# Reading a nanobody interface on a heavy-metal-associated domain

The binder covers a patch of helix, strand and connecting loop on a heavy-metal-associated domain-containing protein from a Planctomycetaceae bacterium. This surface offers charged side chains, small residues and exposed backbone.

Target: MRYVIAGLAACLFAGAVQAGDVTVKGVHLCCGKCVKGATAALEGAEGVSGLTIDKDAGSIVFQAESSEVAQNAIAELAKAGFAGRATLGEERIKLPKINVKKGTTSNEFAIKDVHLCCGGCVNGVKEALEDVEGISEVAGDMEKSVVTIKGDGVDVRKAVQALRKAGFNGTPDLGS

Starting nanobody: EVQLVESGGGLVQAGGSLRLSCVASGITEDLDAMAWYRQPPGNERDWVATILPRKTMYADSVKGRFTVSRDNAKNTLYLQMNSLEPEDTATYYCWDMVRSIWGQGTLVTVSS

Predicted complex (target, then binder):
């Protein structure tokens, strides 16, 4: 019996519904420091158990006592700078809303709280933003966990969405 | 190079106890996020327990019977298994999440 009984075939039998299995895929986990950051984000989360992380697969797996616990755990990962495609059983869990108005553009802004644990993280961020229109410069500050973006009329939400597709999350900061 | 070596498996009667060890060699930092898994004969590998710096977690099937612990001075992860049942028969593996390394496994056979 796996710690997570969430196989596709097993969910079709008339047993008790186990709405506890959360799988997060597509997380950027290029080094051991990424794993430490992800485990630290969830270590204090109430109602979370079964936490394991497969760095090479880019996956995080745990059990949640409820849908609310699962959503809060995904929010905690996002606050720590991790993004991924999350499901509770077969139900998709969305990342927190990007708190920036659609169509907002900027020539220079920061994205804070991005997990920049190592050089691989910085390179991954640069690659993720490569195709975002208008960007001319991307810099990562590992000490501050900040990505700085310069360009011409860069769509702020699209920049965050591009990071999320690559397994990173962060909070845009358009200035004081 | 880092290696994980499990030991302490063997044949035990139902109701008995075993203590598994997972010794890490070649490490320069203490053990951190670690887990125990088991693979019953002919089945997939199942999660058993996780140990984090300040928290432990257990599969429902082993709660109250199994205890995970570590001794960082010896670079060793332990699994104390009490009240063993035939369904606990499996090869037990330790997993270092931070280094992404499995041990080779140690076989536990619980006879009725």
């Amino acid at each position: 019996m796996r710690y997570v009984i969430a196989g596709l075939a097993a969910c079709l039998f008339a047993g008790a519904v186990q709405a506890g299995d959360v799988t997060v895929k597509g997380v950027h986990l290029c080094c051991g420091k990424c794993v430490k950051g992800a485990t630290a984000a969830l270590e204090g989360a109430e109602g979370v158990s079964g936490l394991t992380i497969d760095k090479d697969a880019g996956s995080i797996v745990f059990q949640a006592e409820s849908s609310e616990v699962a959503q809060n755990a995904i929010a905690e990962l996002a606050k720590a700078g991790f993004a991924g495609r999350a499901t509770l059983g077969e139900e998709r869990i969305k990342l927190p809303k990007i708190n920036v108005k659609k169509g907002t553009t900027s020539n220079e802004f920061a994205i804070k709280d991005v997990h920049l644990c190592c050089g691989g993280c910085v390179n991954g961020v640069k690659e993720a933003l490569e195709d975002v229109e208008g960007i001319s410069e991307v810099a990562g500050d590992m000490e501050k966990s900040v990505v700085t973006i310069k360009g011409d009329g860069v769509d702020v939400r699209k920049a965050v969405q591009a990071l999320r597709k690559a397994g990173f999350n962060g909070t845009p900061d358009l200035g004081s | 190079e880092v290696q994980l070596v499990e030991s302490g498996g063997g044949l035990v009667q139902a109701g008995g106890s075993l203590r598994l060890s997972c010794v890490a060699s070649g490490i320069t930092e203490d053990l951190d996020a670690m887990a125990w898994y088991r693979q019953p004969p002919g089945n997939e590998r199942d999660w058993v327990a996780t140990i984090l710096p300040r928290k432990t977690m257990y599969a429902d099937s082993v709660k109250g019977r199994f205890t995970v612990s570590r001794d960082n001075a010896k670079n060793t992860l332990y699994l104390q298994m009490n009240s063993l049942e035939p369904e606990d028969t499996a090869t037990y593996y330790c997993w270092d999440m931070v280094r992404s390394i499995w041990g080779q496994g140690t076989l536990v056979t619980v006879s009725s």

All structures and outcomes here are computational estimates, and none has been measured. Numbering runs sequentially along each chain, without an antibody scheme. Each design makes swaps in the template, the best nanobody so far.

## 1. E29Q and W95I

This pair performs about like the template in silico and is not kept. In CDR1, glutamine gives up E29's salt bridge to target K36. In CDR3, isoleucine loses W95's hydrogen bond to the backbone of target I53 and its packing on target D54. Both original side chains seem dispensable here.

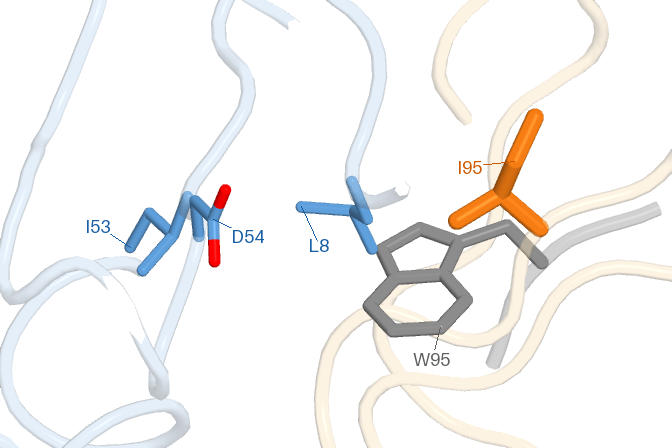
W95I near target I53 and D54, with the old side chain gray, the new one orange and target residues blue. These views use one predicted model apiece and draw its polar contacts as dashes; the text follows the consensus of the predictions, so the two can differ.

## 2. E29D and L52G

These swaps are expected to hurt greatly and are dropped. No reliable complex is predicted. Aspartate shortens the reach toward target K36, while glycine removes the CDR2 leucine lying against target T39 and E43. Since design 1 tolerates losing E29's salt bridge, the missing leucine is the likelier cause.

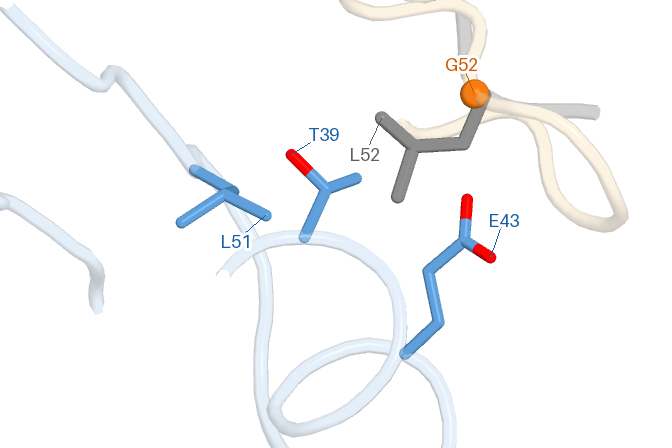
L52G beside target T39, E43 and L51.

## 3. P53V and K55R

This CDR2 pair outperforms the template in silico and replaces it. Proline only grazes target E43, whereas valine, which has a backbone NH, hydrogen-bonds to it through its main chain. Arginine keeps lysine's packing on E43 and bonds to the target backbone at E43 and A45. It also reaches the backbone of target V48 and bonds to E43 through its own main chain. Either swap could supply the gain.

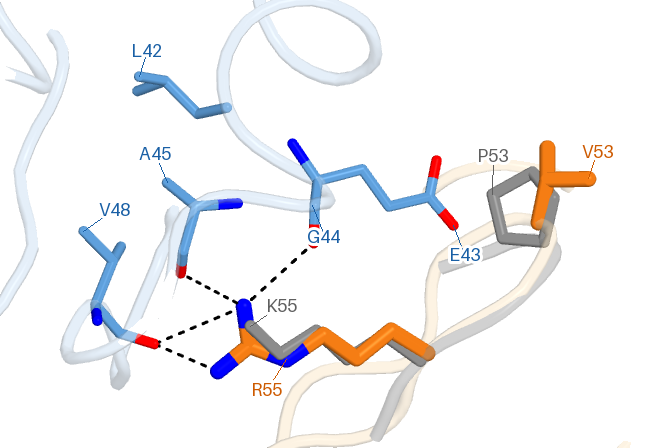
P53V and K55R near target E43, A45 and V48.

## 4. D32P and A35D

By the model, this design is far less likely to bind, so the template stays. The prediction settles on no dependable arrangement. In CDR1, proline removes the salt bridge D32 now makes with target K36 and constrains the backbone. Aspartate may bury a charge where A35 just brushes target T52.

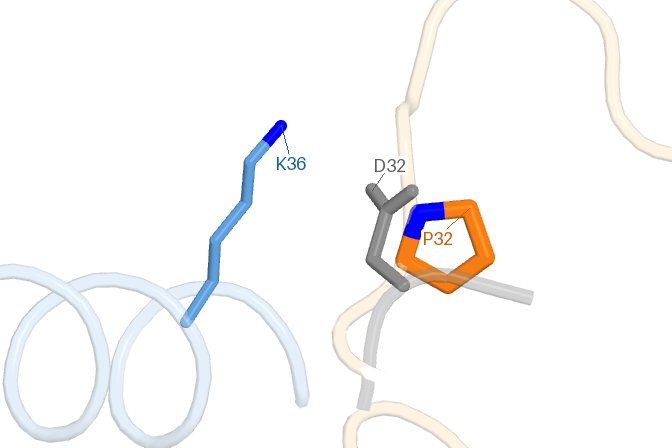
D32P beside target K36.

## 5. T50I and W95L

The design underperforms in silico and is set aside. In CDR2, isoleucine packs on target G50 and L51 but lacks the hydroxyl for threonine's bond to the L51 backbone. L95 makes no lasting contact. The nanobody shifts, gaining some packing but losing that of its Y37, L52 and M57 on target T52, T39 and G50, respectively. Design 1 tolerates losing tryptophan, which casts suspicion on T50I.

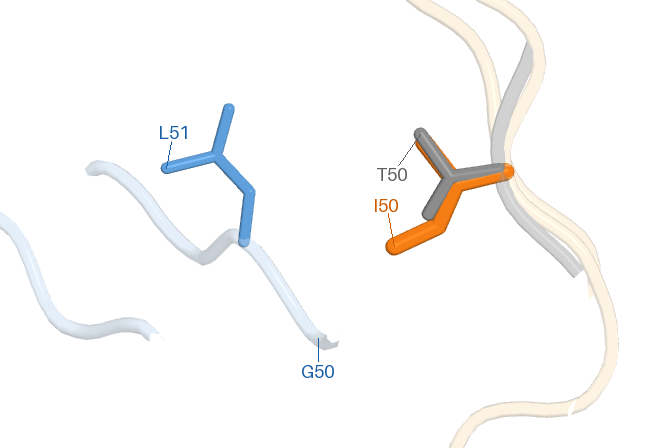
T50I near target G50 and L51, with the old binder laid onto the new pose.

## 6. L52E and V98L

A large predicted setback rules out this pair. With no trustworthy complex, the reasons are inferred from the template. Glutamate puts a negative charge where L52 meets target T39 and the acidic E43. In CDR3, leucine may overfill valine's space against target G32 and K36.

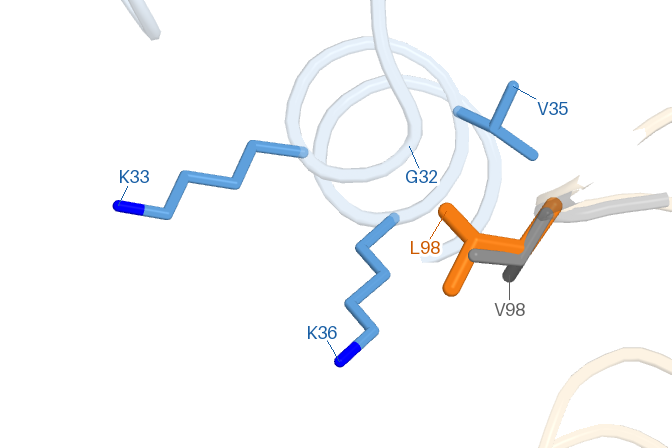
V98L near target G32 and K36, with the variant laid onto the template's pose.

## 7. R55K and M97K

These swaps underperform badly in silico and are discarded. No convincing binding mode emerges. Restoring lysine at binder position 55 probably forfeits the bond to target V48, but the starting nanobody docks with that lysine. The stronger suspect is the new CDR3 charge where M97 rests on target T52 and I53.

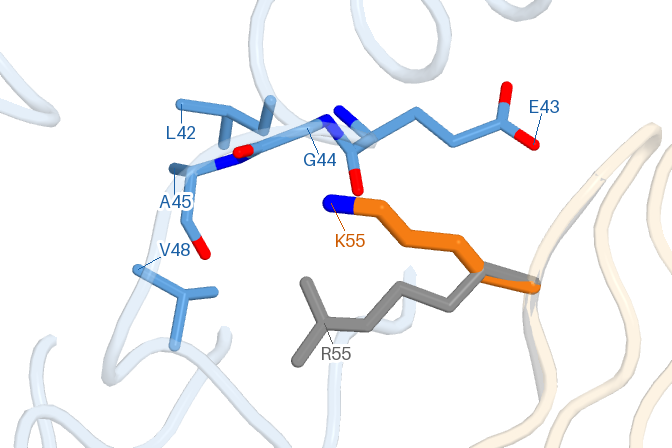
R55K near target E43, A45 and V48, with the variant laid onto the template's pose.

## 8. V53R and R55K

The model rates this design less likely to bind, and the template stands. R53 keeps valine's main-chain bond to target E43. The binder's K55 retains arginine's contacts with target E43 and A45 but misses V48. That suggests arginine's longer reach matters, though V53R may contribute.

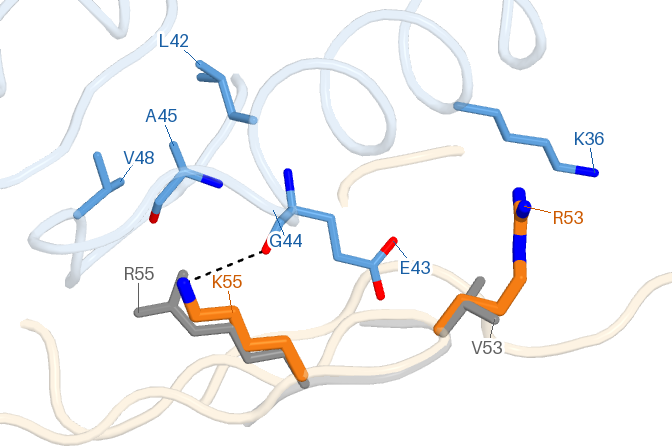
V53R and R55K with target K36, E43, A45 and V48.

## 9. R54G and V98G

This pair is expected to hurt and is not adopted. In CDR2, G54 preserves the main-chain bond to target E43. G98 merely skims the helix where valine packs on target G32 and K36. Binder S100 rearranges around target K55 and D56, while the E29 salt bridge and V53 hydrogen bond disappear. Lost packing and added flexibility could both be responsible.

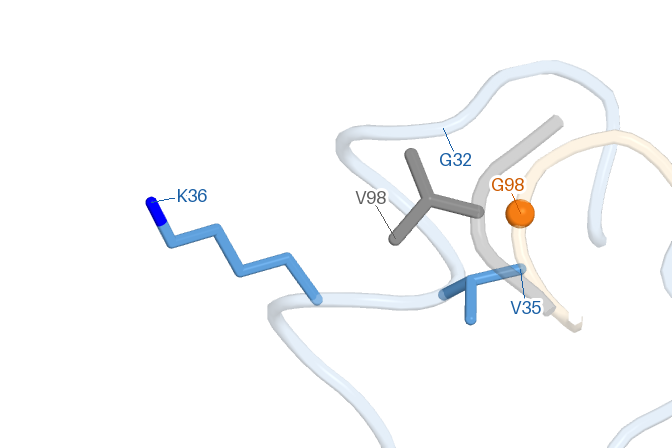
V98G beside target G32, V35 and K36.

## 10. M57T and M97Y

Predicted binding falls sharply, so neither swap is kept. The model cannot place this nanobody with confidence. In the template, M57 of CDR2 lies along target S49, G50 and L51, and M97 covers target T52 and I53. Threonine may cover too little, and a rigid tyrosine ring may not fit where flexible methionine does.

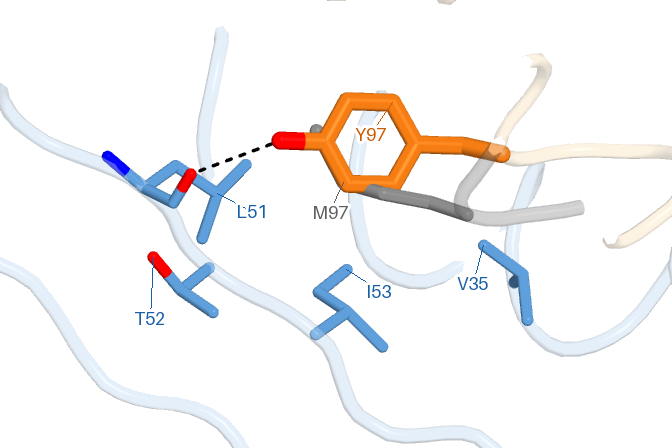
M97Y near target V35, T52 and I53.

## 11. D32Y and S100I

This design is much less likely to bind, by the model, and is abandoned. Its docking is uncertain. Tyrosine removes D32's charge pairing with target K36. In CDR3, S100 sits against target K55 and hydrogen-bonds to target D56, a bond that isoleucine's side chain cannot make. Either loss could matter.

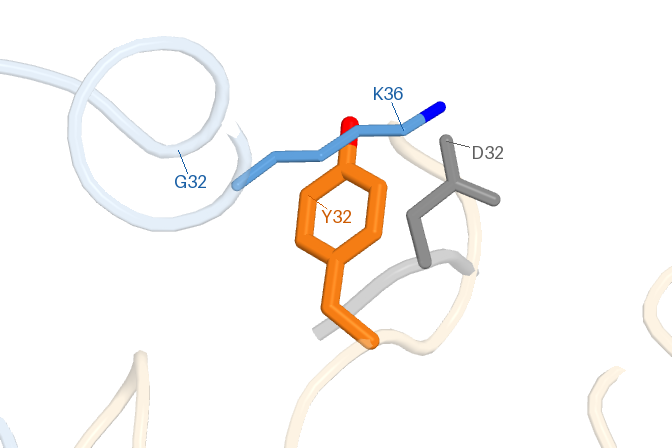
D32Y beside target G32 and K36.

## 12. L52Y and R55H

The pair greatly underperforms in silico, leaving the template unchanged. No credible complex forms. Tyrosine may crowd leucine's seat on target T39 and E43, and histidine is probably too short to reproduce arginine's bonds to the target backbone at A45 and V48.

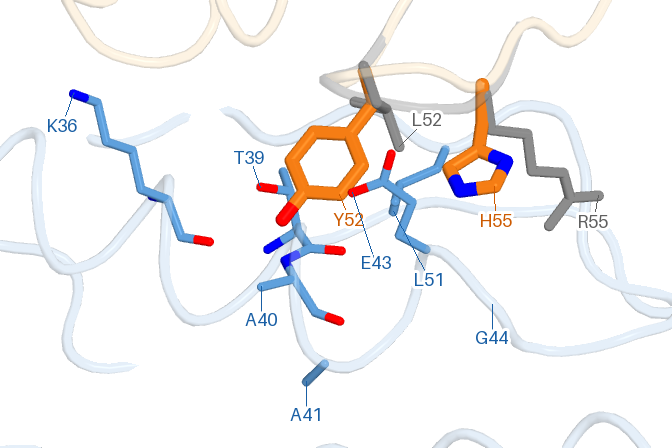
L52Y and R55H near target T39, E43 and L51, with the variant laid onto the template's pose.

## 13. R54I and W95H

These swaps are expected to help, and the design becomes the template. I54 keeps the main-chain bond to target E43 and adds packing against it, plausibly on glutamate's nonpolar stem. H95 only lightly meets target I53, giving up tryptophan's hydrogen bond and packing. The contacts point toward isoleucine as the benefit, but neither swap is tested alone.

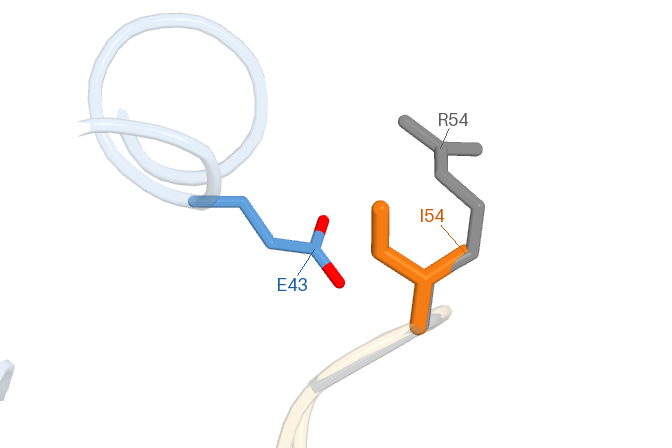
R54I beside target E43.

## 14. A35Y and I54V

This design does far worse in silico and is passed over. Its placement on the target is unresolved. Valine trims the side chain resting on target E43, yet even glycine there allows docking in design 9. More likely, tyrosine overfills the space by target T52 that alanine occupies.

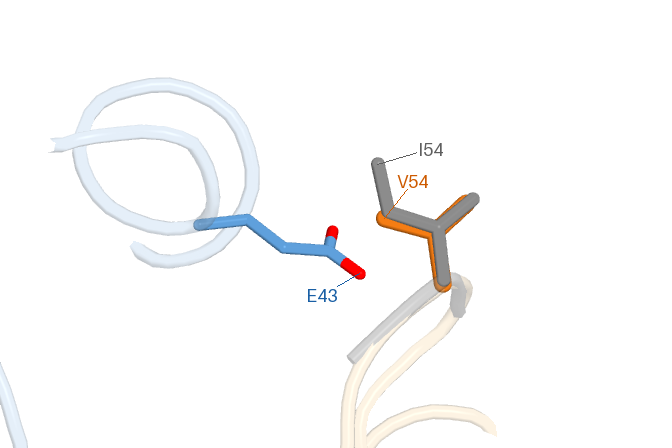
I54V beside target E43, with the variant laid onto the template's pose.

## 15. E29Q and M57T

By the model, binding becomes less likely, so the template is retained. Q29 again loses the salt bridge to target K36. T57 touches target S49 and hydrogen-bonds to the G50 backbone, but gives up methionine's packing on G50 and L51. Given design 1, that packing is the likelier cost. Because this design still docks, M97Y looks more culpable in design 10.

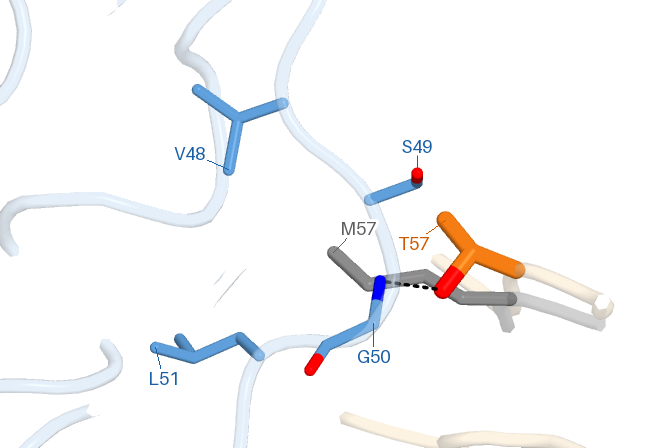
M57T along target S49, G50 and L51.

## 16. T50A and V98F

These swaps are expected to hurt severely and are not carried forward. The prediction yields no well-defined complex. Alanine removes the hydroxyl that bonds to the backbone of target L51, and phenylalanine may collide with the helix at target G32 and K36.

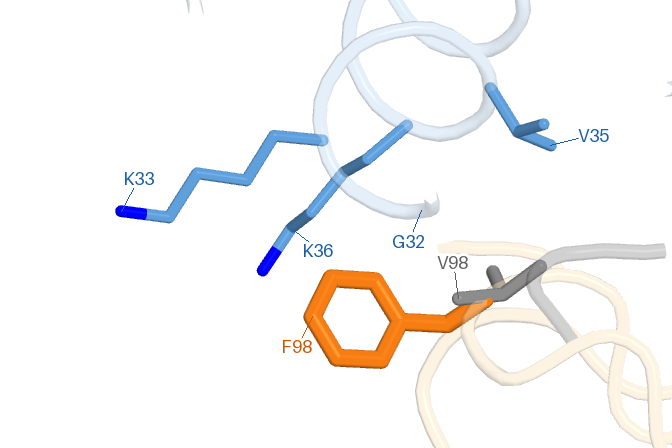
V98F near target G32, V35 and K36.

## What this target wants

Design 13 is the best overall, carrying P53V, R54I, K55R and W95H. It far outperforms the starting nanobody in silico, with a confidently predicted interface.

Final nanobody: EVQLVESGGGLVQAGGSLRLSCVASGITEDLDAMAWYRQPPGNERDWVATILVIRTMYADSVKGRFTVSRDNAKNTLYLQMNSLEPEDTATYYCHDMVRSIWGQGTLVTVSS

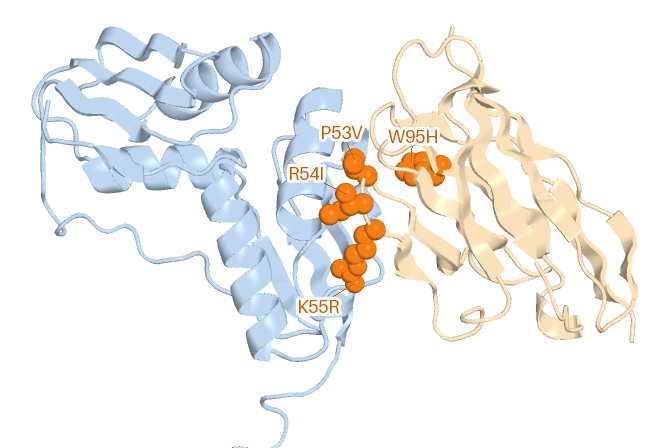
The final complex, with the target pale blue, the binder pale orange and side chains changed from the start as orange spheres.

Because swaps come in pairs, preferences at single positions are inferences. The predictions favor a CDR2 that grips target E43 through the main chain of binder residues 53 to 55. Valine suits position 53, isoleucine adds packing at 54, and arginine at 55 reaches the backbone of the target's loop.

Around this grip, they favor fitted nonpolar side chains in the binder: L52 on target T39 and E43, M57 along target S49 to L51, M97 on target T52 and I53, and V98 on target G32 and K36. Binder T50 and S100 supply hydroxyls for the target's L51 backbone and D56, while acidic D32 pairs with target K36. Framework residues Y37 and W47, never varied, meet target T52. The binder's E29 and W95 appear more negotiable.

The predictions argue against charge or a large ring at binder positions 35, 52 and 97, against stripping position 52 to glycine, and against enlarging or removing the side chain at 98.